Client: My target is a bacterial Knr4/Smi1-like domain-containing protein: MSRERIDRELLLLREGNQAAEFFSEARPTVLYRAVPTDGARRGLPVVTDVIVPVPDGYPASLIDLAGLPVGSPFLVLVKGGGNNQGIVTVDGRQWQLASYHPHNGGGGPPWDQLHHGFHTYFDHILAWLHRLN

The starting binder is an antibody Fv: VH: DVQLQESGPSLVKPSQTLSLTCSVTGDSFRANYWSWIRKFPGNRLEYMGYVLNKGKTEYNPSLKSRISITRDTSKNQYYLDLNSVTTEDTATYYCANIELEYWGQGTLVTVSA VL: DIVLTQSPATLSVTPGNSVSLSCRASQSVNQQLHWYQQKSHESPRLLIKYATILESGIPSRFSGSGSGTDFTLSINSVETEDFGMYFCQQSMSWPFTFGGGTKLEIK

Here is the predicted structure of the unmutated complex.
């Protein structure tokens, strides 16, 4: 896991006005704060926090999955039982990991360890939440 | 480590536009999206609206035809415009981040003839 | 809009005693309920986020509980600096709304 890569990618997110934090506890994790969802007109939360685990071999290993707060109304919209990837504790809260695999057979681009990162994964998270609406 | 400061007039006449500025200083890595809240006499709080990156906004339906929230990222400033004010718009106005972790000091705006 | 009903409207307490403040939502907000303190001539201060999580820098005598529609803010051994207004706020559904507040005052 390259902490220097993560820190640089979080800085890029902040320069684009997106809050994100890294947690290095038992499972290294990136938390995107207040991710816009486009859900306001459908009675869904207008923002949600989202976590994404950091893979052990990052950046050689691909970024995968997405986690939503336990009880999130978005979790019931995840089809096919895709919200069964485990529960993790981050920032004193519980999160349900959901199946989302944009770089691993899920319709997104192949992983490019030179150009992809948590700053580019954010765009996949936005698209994911939009599709769940 | 994040500080917000409201500025603007304290007195506005009915039918005019109330315009306020929020200036943001300090490290904002946890607070990227901004909102306006107001507190009426009698302790009623109202979440007025917010602005995201790329300028996308959401406004409280009670205000939608009268409210505009905009940003100038080069100045780290965010703006509230509230059109066609009445005495019922007399309140203390706060800027804050969208999740309300950081608040400005508040500014009292009185609408009277 | 989700209506948050706080009770009691005013709570008189002798310092050193413990109190509980209630917030009831008109529909489920899961754990997306937050508690704020506002003292005279000050801005609101976040105390508890997501129903139970104590904000950094807030004394441990404050705690939150509940989920769904019924929420409680508890203050163990109230101190003189705790007097003021307390508001709950939901972030589950737009527009975000606040409760009407509970005034905590010295008995």
């Amino acid at each position: 896991m390259s902490r220097e890569r993560i820190d640089r990618e979080l800085l890029l997110l902040r320069e684009g006005n997106q809050a994100a934090e890294f947690f290095s506890e038992a499972r290294p994790t990136v938390l995107y704060r207040a991710v816009p969802t486009d859900g306001a007109r459908r009675g869904l939360p207008v923002v949600t926090d989202v976590i994404v685990p950091v893979p052990d071999g990052y950046p050689a290993s691909l970024i995968d999955l997405a986690g939503l707060p336990v009880g999130s109304p978005f979790l019931v919209l995840v089809k096919g039982g895709g919200n069964n990837q485990g529960i993790v504790t981050v920032d004193g809260r519980q999160w349900q990991l959901a199946s989302y695999h944009p770089h691993n057979g899920g319709g997104g681009p192949p992983w490019d360890q030179l150009h992809h990162g948590f700053h580019t994964y954010f765009d996949h998270i936005l698209a994911w939440l939009h599709r769940l609406n | 480590d994040v500080q917000l400061q409201e500025s603007g007039p304290s007195l506005v006449k009915p039918s005019q536009t109330l315009s306020l500025t929020c200036s943001v200083t300090g490290d904002s890595f946890r607070a990227n999206y901004w909102s306006w809240i107001r507190k009426f006499p009698g302790n009623r709080l109202e979440y007025m609206g917010y602005v995201l990156n790329k300028g996308k906004t959401e406004y409280n339906p009670s205000l939608k035809s009268r409210i505009s929230i905009t940003r100038d990222t080069s100045k780290n400033q965010y703006y509230l415009d509230l059109n066609s004010v009445t005495t019922e718009d007399t309140a203390t106005y706060y800027c804050a981040n969208i999740e309300l972790e950081y608040w400005g000091q508040g500014t009292l705006v009185t609408v009277s003839a | 809009d989700i209506v948050l009903t706080q009770s009691p409207a005013t709570l008189s307490v002798t310092p050193g005693n413990s109190v509980s403040l209630s917030c009831r939502a008109s529909q489920s907000v899961n754990q997306q309920l937050h508690w704020y303190q506002q003292k005279s001539h000050e801005s609101p201060r976040l105390l508890i986020k997501y129903a139970t999580i104590l904000e950094s820098g807030i004394p441990s005598r404050f705690s939150g509980s509940g989920s769904g529609t019924d929420f409680t803010l508890s203050i163990n051994s109230v101190e003189t600096e705790d007097f003021g207004m307390y508001f709950c706020q939901q972030s589950m559904s737009w527009p975000f709304t606040f409760g009407g507040g509970t005034k905590l005052e010295i008995k």

How does it sit on the target?

Consultant: It has no reliably predicted position. All structures and outcomes here are computed rather than measured, with effects on binding judged by a model's score for the interface. Residues are numbered sequentially along each chain.

Client: What comes of the opening round, heavy-chain R30L with light-chain Y50T?

Consultant: It is inferior by the score, so the starting design remains the current lead. CDR-H1 loses a charge and CDR-L2 an aromatic ring, but neither design docks convincingly, so contacts cannot explain the difference.

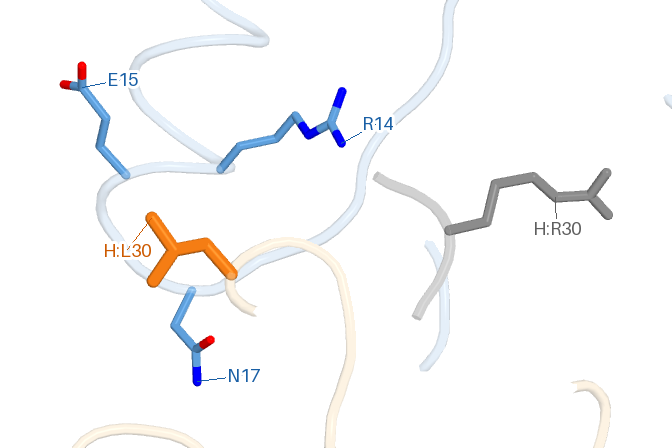
Heavy-chain R30L near target R14, E15 and N17, with the old binder overlaid on the new pose, the old side chain gray, the new orange and target residues blue. Only one of the repeated predictions is pictured each time, with dashes for its possible hydrogen bonds; a bond that most other predictions lack is treated as absent in the text.

Client: And heavy-chain N32S with light-chain Y50N?

Consultant: That pair is far superior by the score and becomes the current lead. A defined pose appears, with heavy-chain S32 in CDR-H1 hydrogen-bonding to the backbone of target A19 and R33. Light-chain N50 makes no consistent contact. The smaller serine may let its loop approach the target backbone, though this round cannot separate the substitutions.

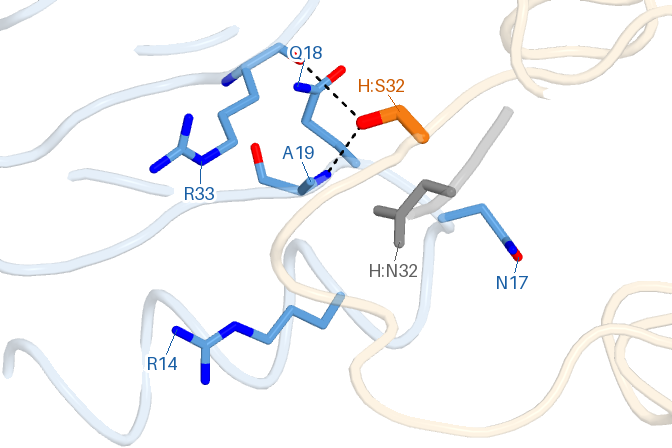
Heavy-chain N32S beside target N17, Q18, A19 and R33.

Client: What about heavy-chain L52I in CDR-H2?

Consultant: The score is essentially level, and leucine stays. Both isomers rest against target P36, as suits their similar size and hydrophobicity. Heavy-chain F29 gains contact with target E21, without evident benefit.

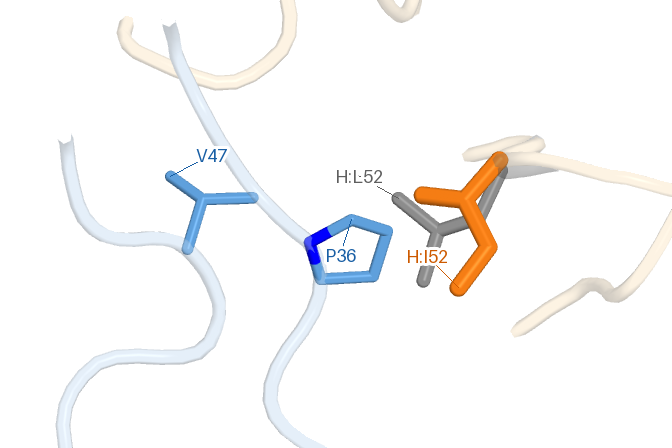
Heavy-chain L52I with target P36 and V47.

Client: How do heavy-chain F29H and S32N fare?

Consultant: By the score, they are far inferior to the current lead. F29 lies against target R14 and S32 bonds to the target backbone, whereas the variant has no dependable pose. Asparagine may fit that close approach poorly, but the more polar ring at 29 could also contribute.

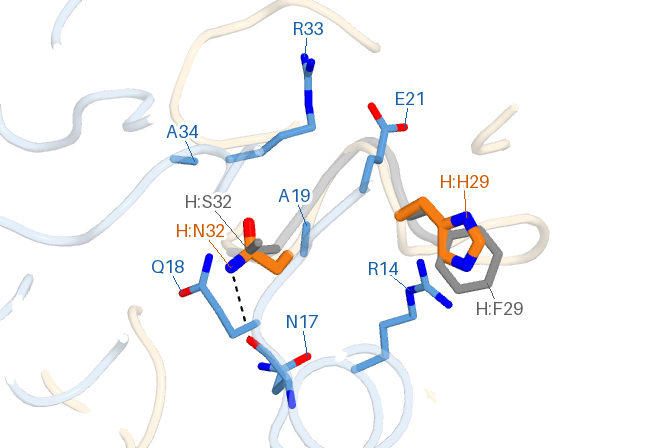
Heavy-chain F29H and S32N near target R14, A19 and R33.

Client: Suppose heavy-chain R30L and S32K come with light-chain W94Y?

Consultant: The result is far inferior by the score, and its placement is uncertain. In the current lead, heavy-chain R30 forms a salt bridge with target E21 while close to the like-charged target R33, and light-chain W94 in CDR-L3 grazes target A40. Leucine cannot keep that bridge, and lysine may be too long to replace serine against the backbone.

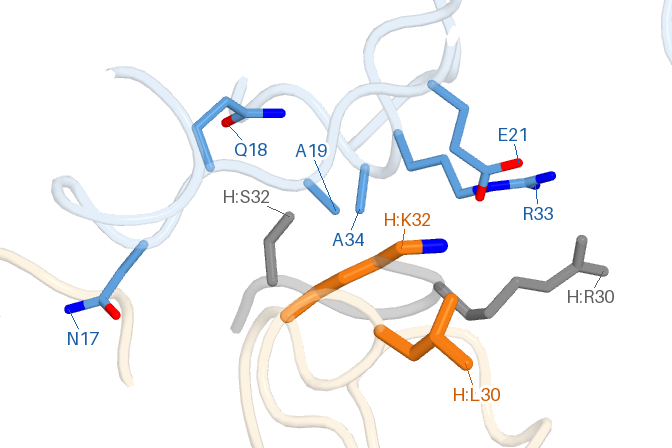
Heavy-chain S32K and R30L near target A19, E21 and R33.

Client: What of heavy-chain F29Y and R30Y plus light-chain Q32F?

Consultant: The score rates this round far inferior. The original residues meet target R14, E21 and P45, respectively, while the variant cannot be placed reliably. Lost charge pairing or added aromatic bulk could be responsible.

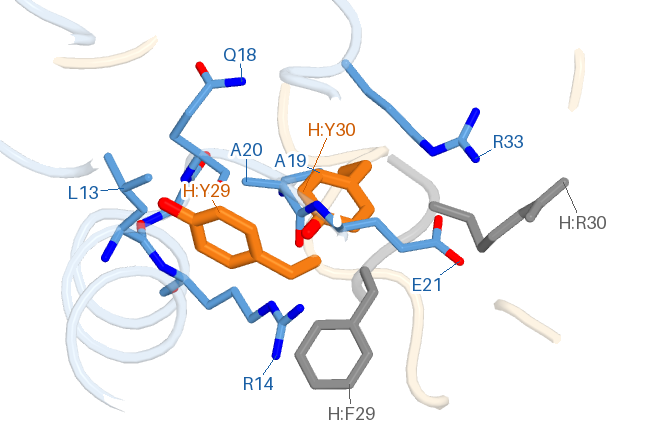
Heavy-chain F29Y and R30Y overlaid on the earlier pose, near target R14, E21 and R33.

Client: And light-chain Q32F with heavy-chain L52F and N53L?

Consultant: Also far inferior by the score, with no credible docking. Beforehand, light-chain Q32 in CDR-L1 rests on target P45, heavy-chain L52 on target P36, and heavy-chain N53 brushes target P36 and L126. Nonpolar neighbours do not guarantee room for larger hydrophobic groups, although no single substitution can be blamed.

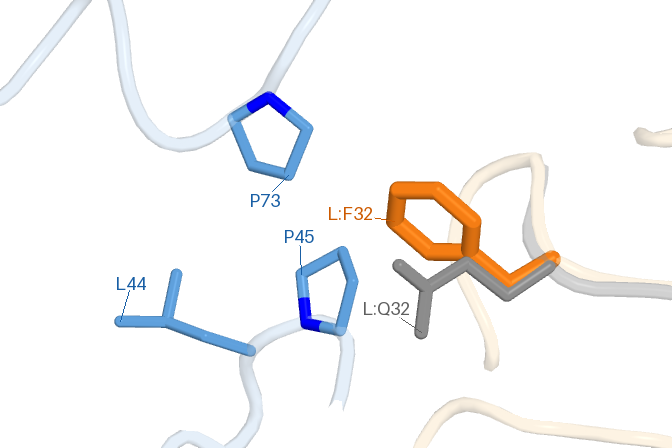
Light-chain Q32F overlaid on the earlier pose, near target L44, P45 and P73.

Client: What happens with heavy-chain S32D, E58G and I98R?

Consultant: They come out far inferior by the score, leaving the pose unresolved. Besides replacing the backbone-bonding serine, they remove the salt bridge from E58 to target R41 and put a charge where I98, in CDR-H3, meets target V47. Burying charge against valine is usually costly, but any of the three might matter.

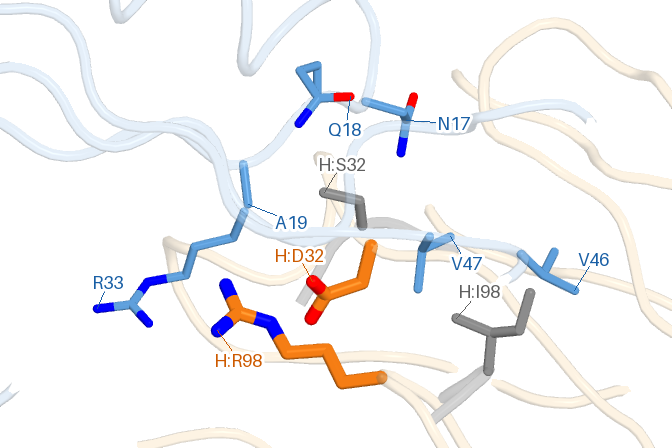
Heavy-chain I98R and S32D overlaid on the earlier pose, near target A19, R33, V46 and V47.

Client: How about heavy-chain K56M and E58M?

Consultant: This variant is far inferior by the score. The two CDR-H2 residues form salt bridges with target D38 and R41, respectively, and with methionines no clear pose remains. Methionine offers length without charge, which suggests that charge or polarity matters in at least one position.

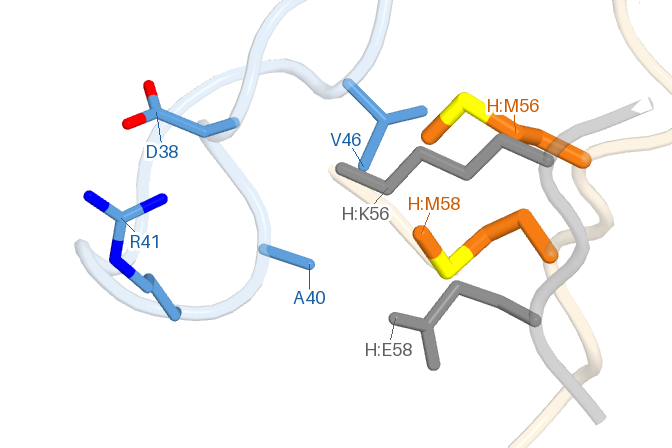
Heavy-chain E58M and K56M near target D38, A40 and R41.

Client: And heavy-chain F29D with S32E?

Consultant: Far inferior by the score, so the current lead stands. Packing against target R14 and bonds to the target backbone give way to an uncertain placement. Despite the target's nearby arginines, the acids may be repelled by its E21 or be costly to strip of water.

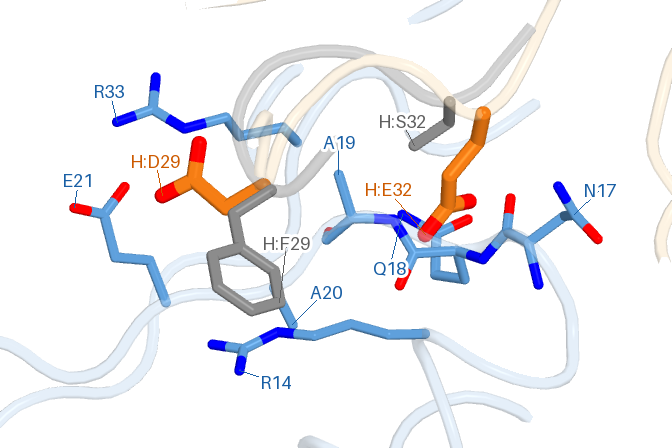
Heavy-chain S32E and F29D overlaid on the earlier pose, near target R14, A19, E21 and R33.

Client: What does heavy-chain N53D do alone?

Consultant: It is inferior by the score and is dropped. Asparagine lightly touches target P36 and L126, while aspartate has no persistent contact. Their shapes are similar, so the charge may suit this nonpolar edge poorly.

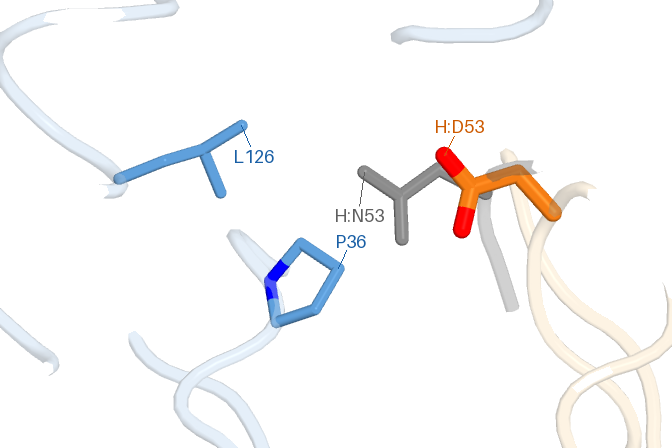
Heavy-chain N53D with target P36 and L126.

Client: And heavy-chain R30K?

Consultant: Lysine is superior by the score and joins the current lead. Arginine's salt bridge to target E21 and its like-charge proximity to target R33 give way to glancing contacts with target A19 and R33. Heavy-chain F29 gains target E21, while heavy-chain S32 gains target Q18 but loses its bond to target R33. Reduced repulsion is possible, but these mixed changes offer no clear explanation.

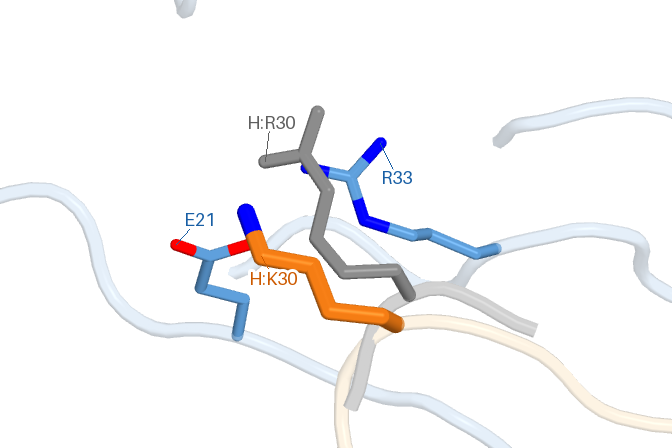
Heavy-chain R30K with target E21 and R33.

Client: What follows from heavy-chain S32G?

Consultant: A design far inferior by the score, so serine stays. Serine sits against target Q18, whereas glycine only skims target N17 and A34. Heavy-chain F29 gains contact with target A19 and heavy-chain Y33 bonds to the backbone of target N17, without compensating. This isolated substitution suggests that serine's hydroxyl, or its less flexible backbone, matters beyond small size.

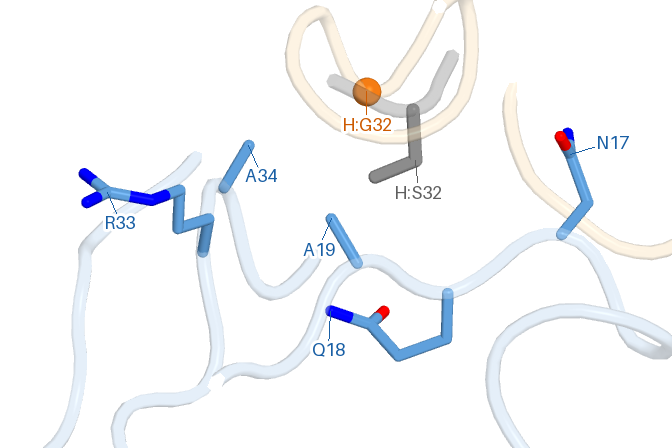
Heavy-chain S32G near target N17, Q18 and A34.

Client: How do light-chain N30T, Q31D and N50Y compare?

Consultant: They are far superior by the score, and all carry forward. Three positions without stable contacts now reach the target: T30 brushes target P73, D31 rests on target G71, and the restored Y50 lies against target R93. Aromatic rings often pair well with arginine, though the credit belongs to the set. On the heavy chain, S28 gains a hydrogen bond to target R14, K30 meets target E21 and E58 meets target A40, while F29 and S32 lose their packing against target E21 and Q18.

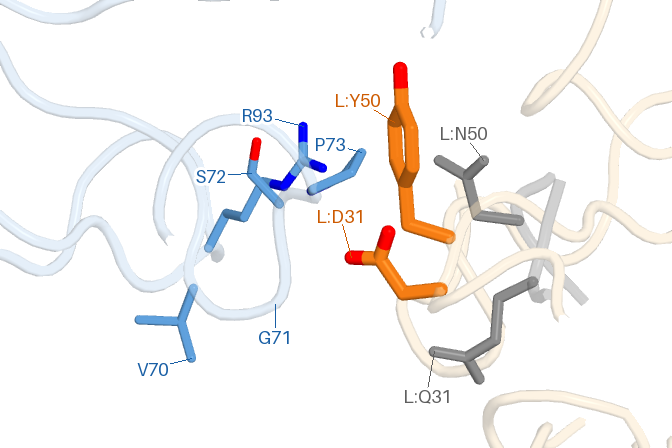
Light-chain Q31D and N50Y near target G71, P73 and R93.

Client: And heavy-chain S28P with F29S?

Consultant: The score ranks this pair superior, making it the current lead. P28 trades serine's hydrogen bond to target R14 for packing against it. S29 keeps contact with target R14, gives up phenylalanine's contact with target L11 and its backbone bond to target A20, and bonds through its own backbone to target R33. Heavy-chain K30 now forms a salt bridge with target E21, though near the positive target R33. Proline's rigidity and a smaller neighbour may together reshape CDR-H1 favorably.

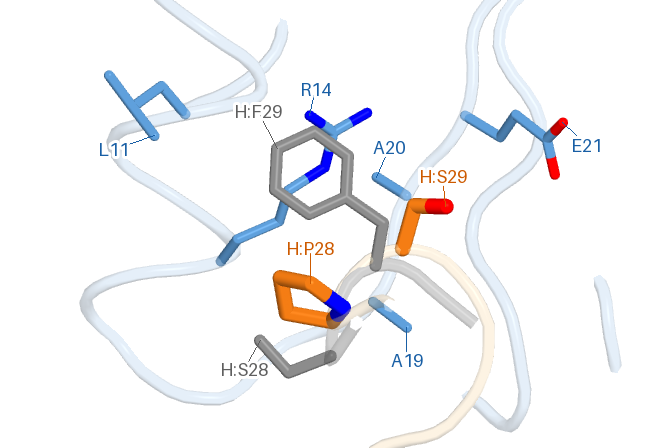
Heavy-chain F29S and S28P near target L11, R14, A20 and E21.

Client: Which design is best overall?

Consultant: That one, far superior to the start by the score and with a confidently predicted interface: VH: DVQLQESGPSLVKPSQTLSLTCSVTGDPSKASYWSWIRKFPGNRLEYMGYVLNKGKTEYNPSLKSRISITRDTSKNQYYLDLNSVTTEDTATYYCANIELEYWGQGTLVTVSA VL: DIVLTQSPATLSVTPGNSVSLSCRASQSVTDQLHWYQQKSHESPRLLIKYATILESGIPSRFSGSGSGTDFTLSINSVETEDFGMYFCQQSMSWPFTFGGGTKLEIK

It carries heavy-chain S28P, F29S, R30K and N32S, plus light-chain N30T and Q31D.

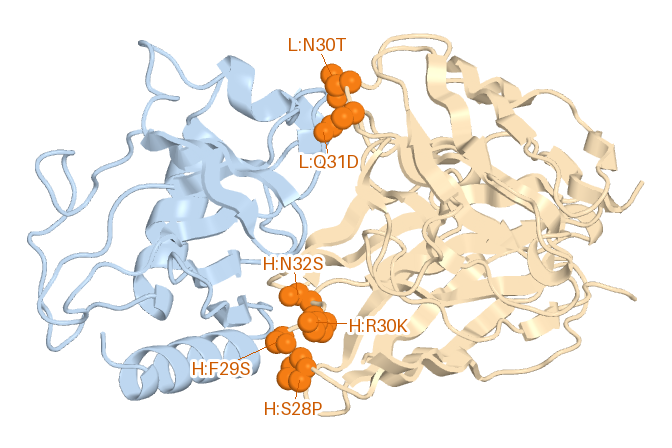
The final complex, with the target pale blue, the binder pale orange and side chains that differ from the start as orange spheres.

Client: So what does this target want from a binder?

Consultant: The predictions favor a CDR-H1 fitted closely to target R14, A19, E21 and R33. On the heavy chain, that means serine at 32 for backbone hydrogen bonding and lysine at 30, each supported by a single substitution, with proline and serine at 28 and 29 supported as a pair.

They also favor light-chain T30, D31 and aromatic Y50 as a group, reaching target P73, G71 and R93. Nonpolar side chains cover target P45, V46 and V47 in the model: heavy-chain Y50 and I98, and light-chain M92 and F96.

Heavy-chain K56 and E58 are best left charged, although their earlier salt bridges are absent from the final model. The predictions disfavor glycine at heavy-chain 32 and aspartate at heavy-chain 53. Larger or charged residues at heavy-chain 32, arginine at heavy-chain 98 and phenylalanine at light-chain 32 also look risky, though that evidence comes only from combined substitutions.